Biochemist: The target is long-chain-fatty-acid--CoA ligase from Neoptera: MDEYGYIYFKDRTGDTFRWKGENVSTAEVESVIINVIGLKDVAVYGVQVPDQEGRAGMAAIADPNNTLDIKSLANGLEKTLPSYARPIFIRVLEKMDITGTFKIKKIELQEDGFDPSKIKDKLYVRSGKEYVPLTSQLYQDILKGAIKI

The starting minibinder is: QRYREYEFRLRLDKHGNLVSFKVGDVTRTAEPVEDTREVRVRLFQSDDGKVKVEADGKSAEAENAASSLDLGDLNEVISYALFVRRMARYLLAQ

Predicted structure:
């Protein structure tokens, strides 16, 4: 039991992943992102980063009309989520694949990770309070531990 | 066999992306886009969380909805509209 003497179960229908010792609800983060960016499909998932415990948060956003304002997204997440729950990586693509139960398929997104050699879509990484393009050089720097995430 | 029923009016672009929606008194619109169509979709949600969607005389069911639809919670309404759009696209392709 928590210190409130009451277990409150809310929105336990999505997956979770761990990052920096905290559990992150994918459904909760997806809900926040949708509120910030409008009527776009969003999938939140954890990706493996070498020599990091847990999984780093990543969001794939369907933006076929190229209307996503990445700065507004960064600002909105800063105001609404604790730092550990904010996606480290953003992938912007045209459309999502869906399952037979009409949920967004995450397995192939998870398998792609954040690797710009596998992903043709726009990729971003969080740098301070902003998202900056995830270049091949930044990717290599992250893999080597030269940049802290 | 009790269901809560909602009628979504979806406006879709030529690629099936959601341009705007209305359910109850809630309306939201993304950036204006030309060449859109309206699709009316009925959502039925049971007390146990099962969801059924009907469009154009066809229906599909989904299990374990993410949350119960609460028209007072804008984030949930938007999430549901996107979900309903995905189901409606499947139904209309049949």
């Amino acid at each position: 039991m928590d210190e409130y003497g009451y277990i409150y179960f809310k929105d336990r229908t999505g997956d979770t992943f761990r990052w920096k010792g905290e559990n992150v609800s994918t459904a909760e983060v997806e809900s926040v992102i949708i509120n910030v960016i409008g009527l776009k499909d969003v999938a939140v998932y954890g990706v493996q980063v070498p020599d990091q415990e847990g999984r780093a948060g990543m969001a794939a956003i369907a933006d076929p009309n190229n209307t996503l304002d990445i700065k507004s997204l960064a600002n909105g997440l800063e105001k609404t989520l604790p730092s550990y729950a904010r996606p480290i990586f953003i992938r912007v693509l045209e459309k999502m694949d869906i399952t037979g139960t009409f949920k967004i398929k995450k397995i192939e997104l998870q398998e792609d990770g954040f690797d710009p050699s596998k992903i043709k879509d726009k990729l971003y990484v969080r740098s301070g309070k902003e998202y900056v393009p995830l270049t091949s050089q930044l990717y290599q720097d992250i893999l080597k531990g030269a940049i802290k995430i | 066999q009790r269901y809560r029923e909602y009628e979504f009016r979806l406006r879709l672009d030529k690629h099936g992306n959601l341009v705007s929606f209305k359910v109850g008194d809630v309306t939201r619109t993304a950036e204006p886009v030309e060449d859109t169509r309206e699709v009316r979709v009925r959502l039925f949600q049971s007390d146990d969380g099962k969801v059924k969607v009907e469009a154009d005389g066809k229906s599909a069911e989904a299990e374990n909805a993410a949350s119960s639809l609460d028209l007072g919670d804008l984030n949930e309404v938007i999430s549901y509209a996107l979900f309903v759009r995905r189901m409606a696209r499947y139904l209309l392709a049949q």

Structural biologist: However plausible they seem, the structures and binding effects here are computed, not measured.

Biochemist: What does N17W/L82D do?

Structural biologist: Predicted affinity decreases, so the start remains the working design. The binder's loop residue Asn17 rests against target Pro64, and its helix residue Leu82 against target Leu39 and Lys40. The mutant cannot be placed reliably. A charge beside that greasy target leucine may be costly, but either swap could be responsible.

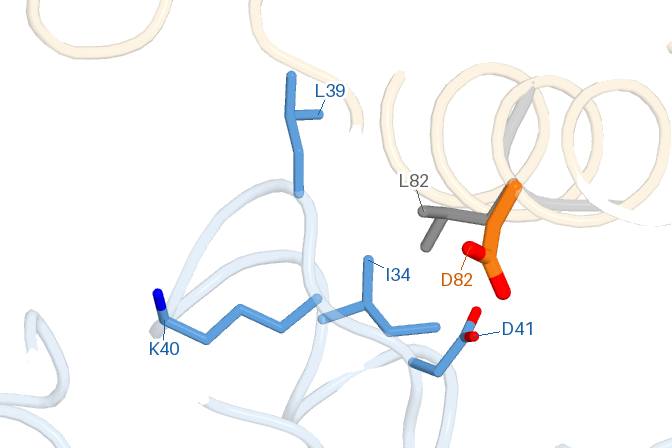
L82D is overlaid on the earlier pose near target Ile34, Leu39, Lys40 and Asp41, with the old side chain gray, the new one orange and target residues blue. The close-ups each come from a single predicted structure, whose polar contacts are dashed; the discussion ignores those that don't recur across predictions.

Biochemist: And A30E/A66G?

Structural biologist: Predicted affinity is essentially unchanged, and neither loop swap is kept. In a shifted pose, binder Glu30 retains alanine's contact with target Leu39 and adds neighboring Gly38, while position 66 only grazes the target. An extra contact need not bring a gain.

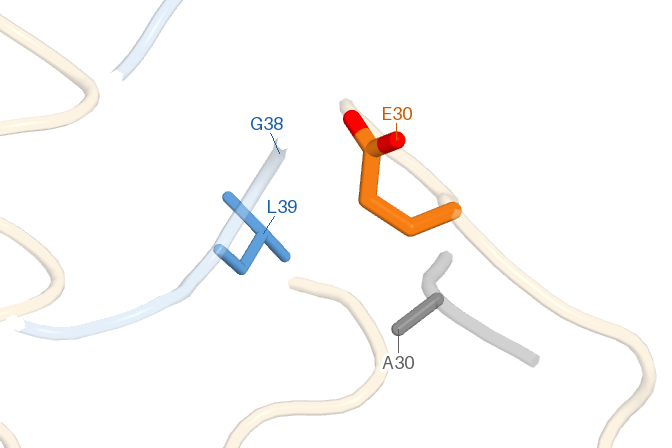
A30E is shown beside target Gly38 and Leu39.

Biochemist: How about H15N/A65P?

Structural biologist: Predicted affinity increases, making this the working design. Neither loop position holds a stable target contact before or after, but the pose moves and binder Asn75 now meets target Ser31. Proline may stiffen its loop, though the contacts offer no direct explanation.

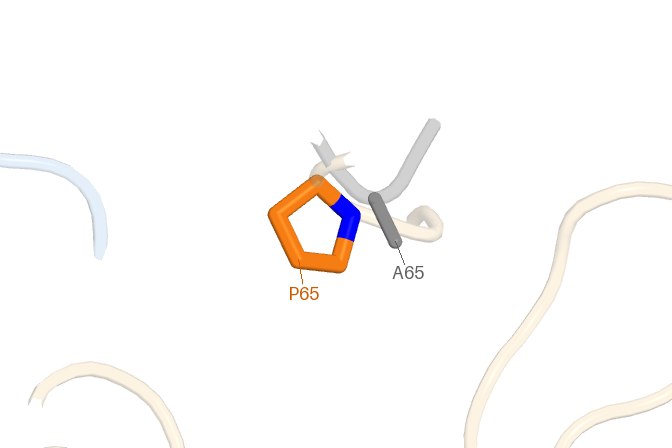
A65P is shown with no target residue near enough to draw.

Biochemist: What comes of N17Q/A62V?

Structural biologist: An increase in predicted affinity, and both swaps stay. As the binder resettles, glancing contacts become closer ones: its Gln17 lies against target Pro64, and its strand residue Val62 against target Thr101 and Phe102. Both larger side chains plausibly fill gaps, but their effects cannot be separated.

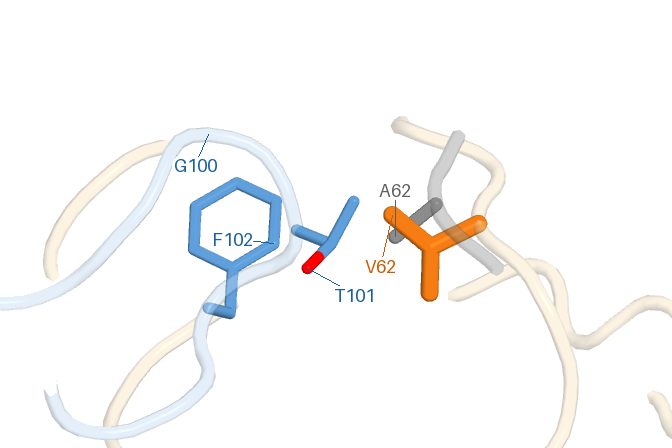
A62V appears with target Gly100, Thr101 and Phe102.

Biochemist: What happens with A30S/A60L?

Structural biologist: Predicted affinity increases again, and the pair carries forward. Binder Leu60 reaches from its strand to target Phe102, which alanine was not steadily touching, while binder Ser30 keeps the contact with target Leu39. The pose shifts and binder Asn75 loses its packing against target Asn35. Covering the aromatic ring with leucine may outweigh that loss.

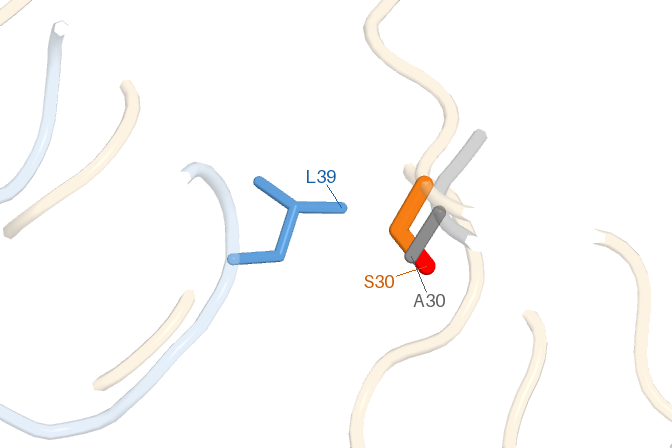
A30S is shown next to target Leu39.

Biochemist: And the triple mutant E63P/A66E/M87I?

Structural biologist: It increases predicted affinity and becomes the working design. Binder Pro63, on the same strand, meets target Thr101, where glutamate had no lasting contact. Binder Glu66 only brushes target Thr13, and helix residue Ile87 takes over methionine's contact with target Phe102. The proline contact is a plausible contributor, though it is not isolated.

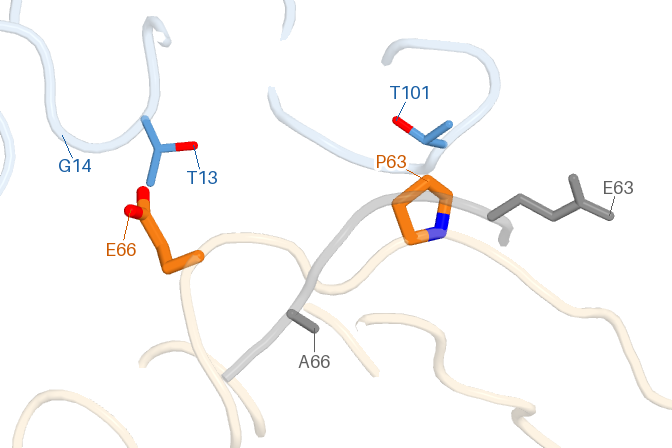
A66E and E63P appear near target Thr13, Gly14 and Thr101, with the old binder overlaid on the new pose.

Biochemist: What about F21L/F83L?

Structural biologist: Predicted affinity decreases, so both phenylalanines stay. At binder strand position 21, leucine nearly loses the contact with target Leu39. At helix position 83 it still meets target Phe102, but presumably covers it less well than a ring does. A new hydrogen bond from binder Glu31 to target Thr67 does not compensate.

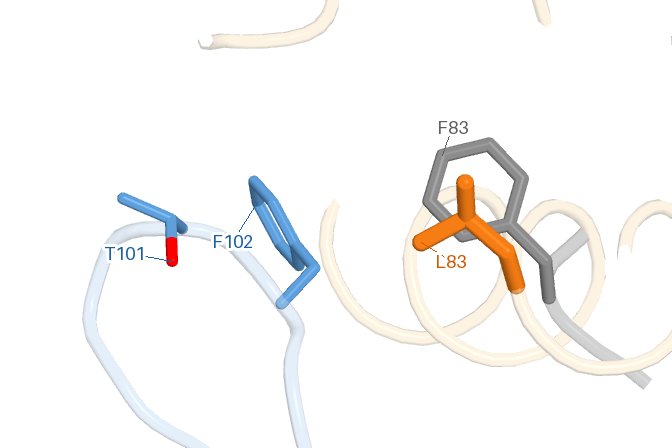
F83L is shown with target Thr101 and Phe102.

Biochemist: How does V19I/R86L fare?

Structural biologist: Predicted affinity decreases sharply. Arg86 on the binder helix forms a salt bridge with target Asp41 and a hydrogen bond to the backbone of target Phe102. Leucine can make neither, and lies against target Ile98 in a shifted pose. Binder position 19 only skims the target either way, so the lost arginine is the likelier cause.

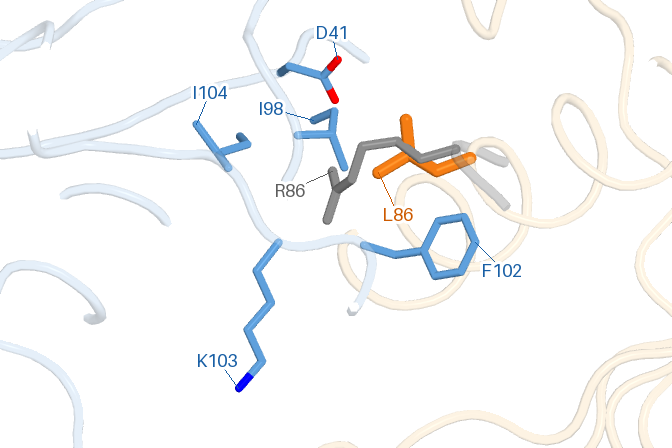
R86L is shown among target Asp41, Ile98 and Phe102.

Biochemist: And R2S/F83A?

Structural biologist: There is a large decrease in predicted affinity. Binder position 2 has no stable contact in either form. Ala83 gives up target Phe102 for target Phe9 as the pose moves, and binder Val62 loses Phe102 too. That suggests the Phe83 ring helps seat its neighbors.

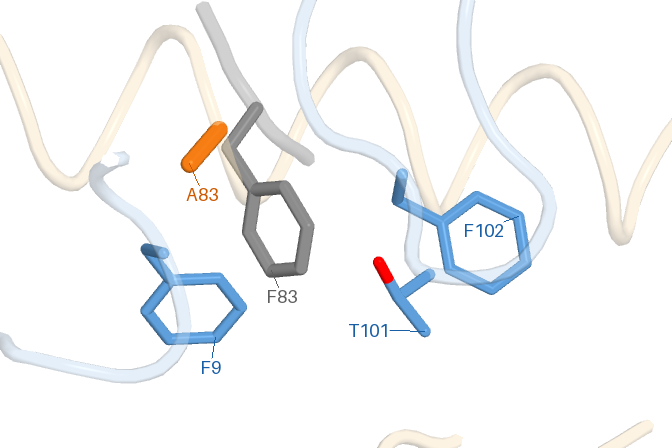
F83A appears with target Phe9, Thr101 and Phe102.

Biochemist: What does L82I/R86L do?

Structural biologist: It decreases predicted affinity steeply. No reliable pose emerges, so the new contacts are unknown. The binder again lacks the arginine that pairs with target Asp41, and isoleucine's different branching may also fit poorly against target Leu39 and Lys40.

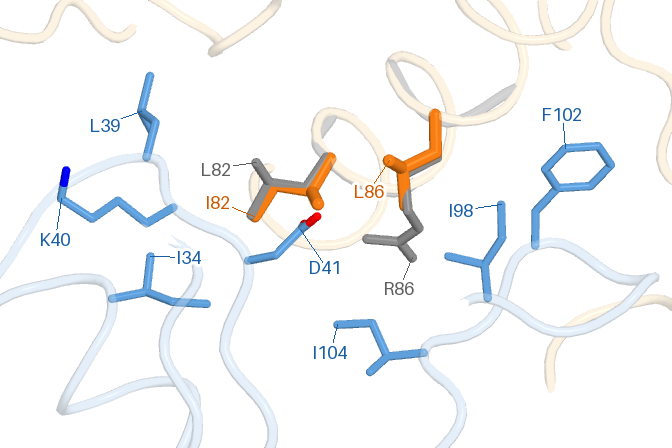
R86L and L82I are overlaid on the earlier pose near target Leu39, Lys40, Asp41 and Phe102.

Biochemist: How about N15T/E66Y/Y90I?

Structural biologist: Predicted affinity decreases greatly. In the working design, binder Asn15 now hydrogen-bonds to target Asn65, and threonine loses that bond. Binder Tyr66 just grazes target Thr13, as glutamate does. Helix residue Ile90 still touches target Phe102, but lacks tyrosine's flat ring. The three effects cannot be untangled here.

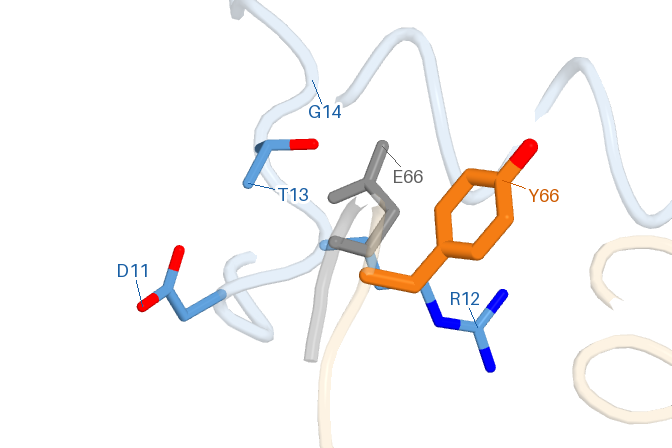
E66Y is shown near target Asp11, Arg12 and Thr13.

Biochemist: And V62T/I87W?

Structural biologist: This mutant also shows a large decrease in predicted affinity. Binder Thr62, similar to valine in shape but polar, loses hold of target Thr101 and Phe102. Binder Trp87 keeps contact with Phe102, though its bulk may crowd the site. Either could disturb this nonpolar cluster.

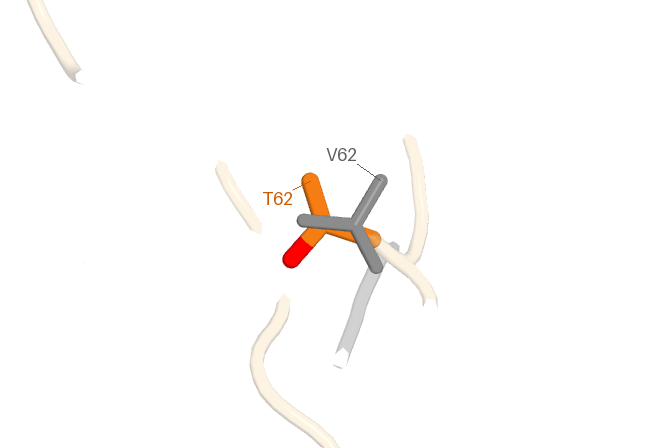
V62T is shown with the old binder overlaid on the new pose and no target residue close enough to draw.

Biochemist: What happens with V19P/L82D?

Structural biologist: Predicted affinity decreases markedly, and the mutant has no dependable pose. Binder Val19 hardly reaches target Leu39, but proline there could disrupt its strand. Aspartate at 82 again puts a charge where leucine lies against target Leu39 and Lys40.

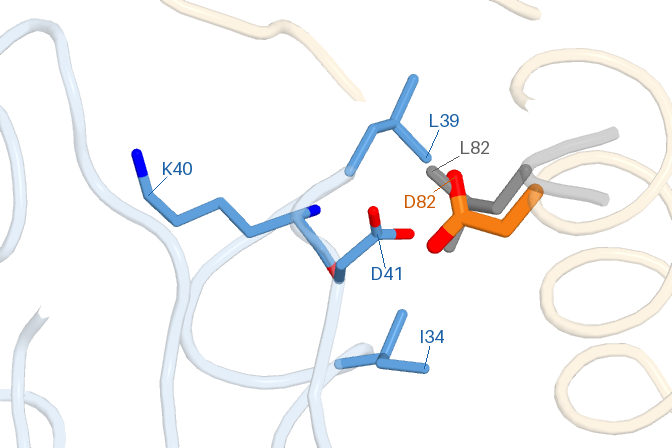
L82D is overlaid on the earlier pose beside target Ile34, Leu39, Lys40 and Asp41.

Biochemist: And N15H/Y90H?

Structural biologist: Predicted affinity holds about level, so the working design is still the one that gained E63P/A66E/M87I. Binder His15 loses the hydrogen bond to target Asn65, while binder His90 keeps a ring against target Phe102. The bond therefore looks dispensable, which points toward Y90I or E66Y in the earlier decrease.

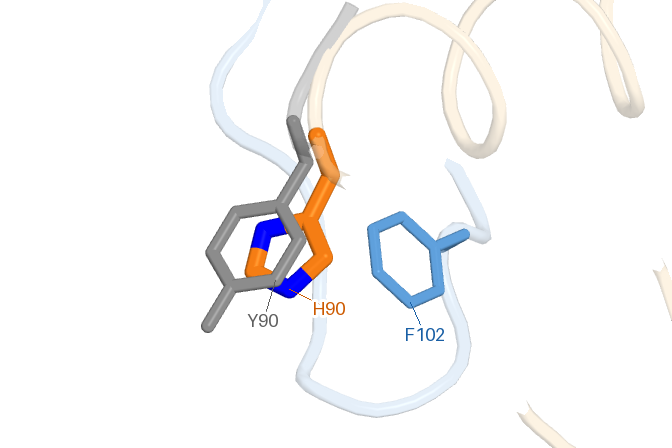
Y90H is shown beside target Phe102.

Biochemist: What about I78T/S79R?

Structural biologist: Predicted affinity increases, and both helix swaps are kept. Binder Thr78 loosens isoleucine's contact with target Ile34, but binder Arg79 hydrogen-bonds to target Ser31, where the short serine had no steady partner. Binder Arg28 also gains a hydrogen bond to target Asn35. These polar links may more than repay the lost packing.

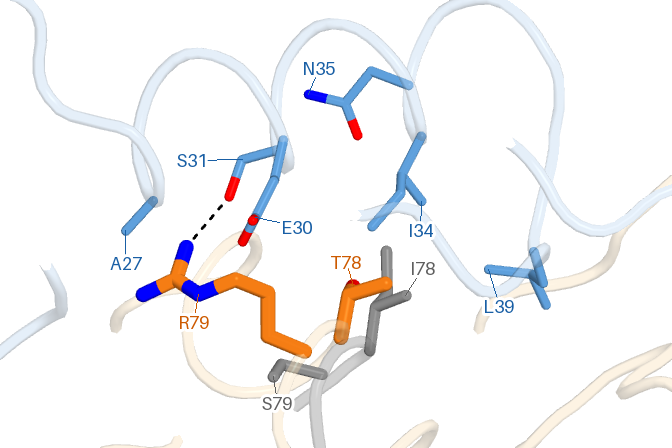
I78T and S79R appear with target Ser31, Ile34, Asn35 and Leu39.

Biochemist: How does A55V/F83A fare?

Structural biologist: Predicted affinity decreases sharply, and the mutant is dropped. Binder strand position 55 has no steady contact either way, while Ala83 loses target Phe102. The pose shifts and binder Arg79 picks up target Ile34, apparently too little to replace the ring.

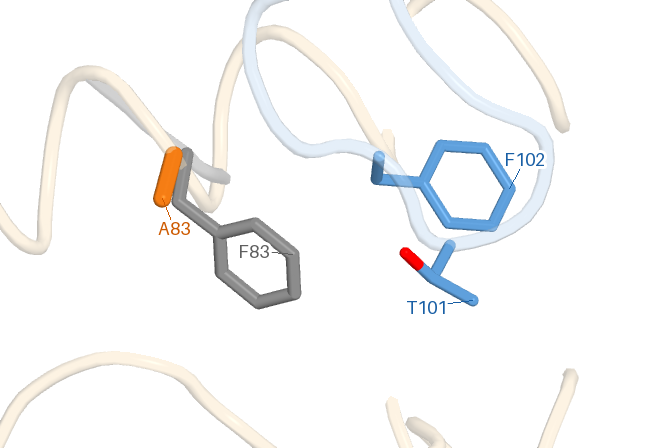
F83A is shown with target Thr101 and Phe102.

Biochemist: Which design is best overall?

Structural biologist: The one carrying H15N/N17Q/A30S/A60L/A62V/E63P/A65P/A66E/I78T/S79R/M87I, with a confidently modelled interface and predicted affinity far above the start: QRYREYEFRLRLDKNGQLVSFKVGDVTRTSEPVEDTREVRVRLFQSDDGKVKVEADGKSLEVPNPESSLDLGDLNEVTRYALFVRRIARYLLAQ

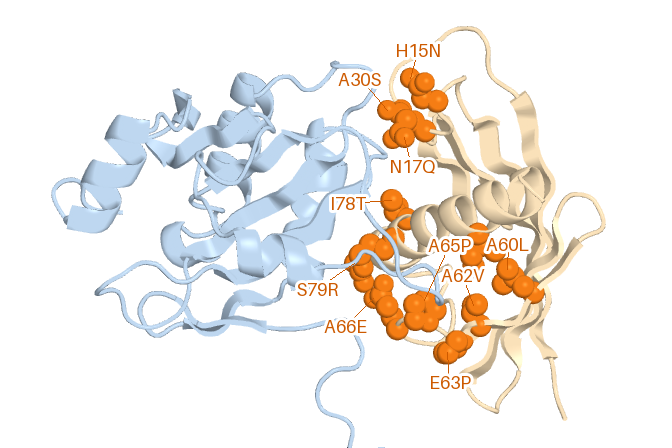
The final complex has the target in pale blue and the binder in pale orange, with side chains that differ from the start as orange spheres.

Biochemist: So what does this target want from a binder?

Structural biologist: The predictions favor a largely nonpolar cradle around target Phe102, built from binder Leu60, Val62, Phe83, Ile87 and a ring at 90, with Pro63 against target Thr101. Phe83 looks especially important, since every mutant that shrinks it loses predicted affinity.

They also favor binder Arg85 and Arg86 pairing with target Asp41, binder Leu18 and Phe21 covering target Leu39, and binder Leu82 against target Ile34 and Lys40. Target Ser31 and Asn35 suit hydrogen-bonding partners, here binder Arg28, Asn75 and Arg79.

Because the swaps come in groups, each single-position lesson is an inference. Still, the predictions argue against replacing binder Arg86 with leucine, putting aspartate at 82, trimming the rings at 21 and 83, or combining a polar residue at 62 with a bulky one at 87.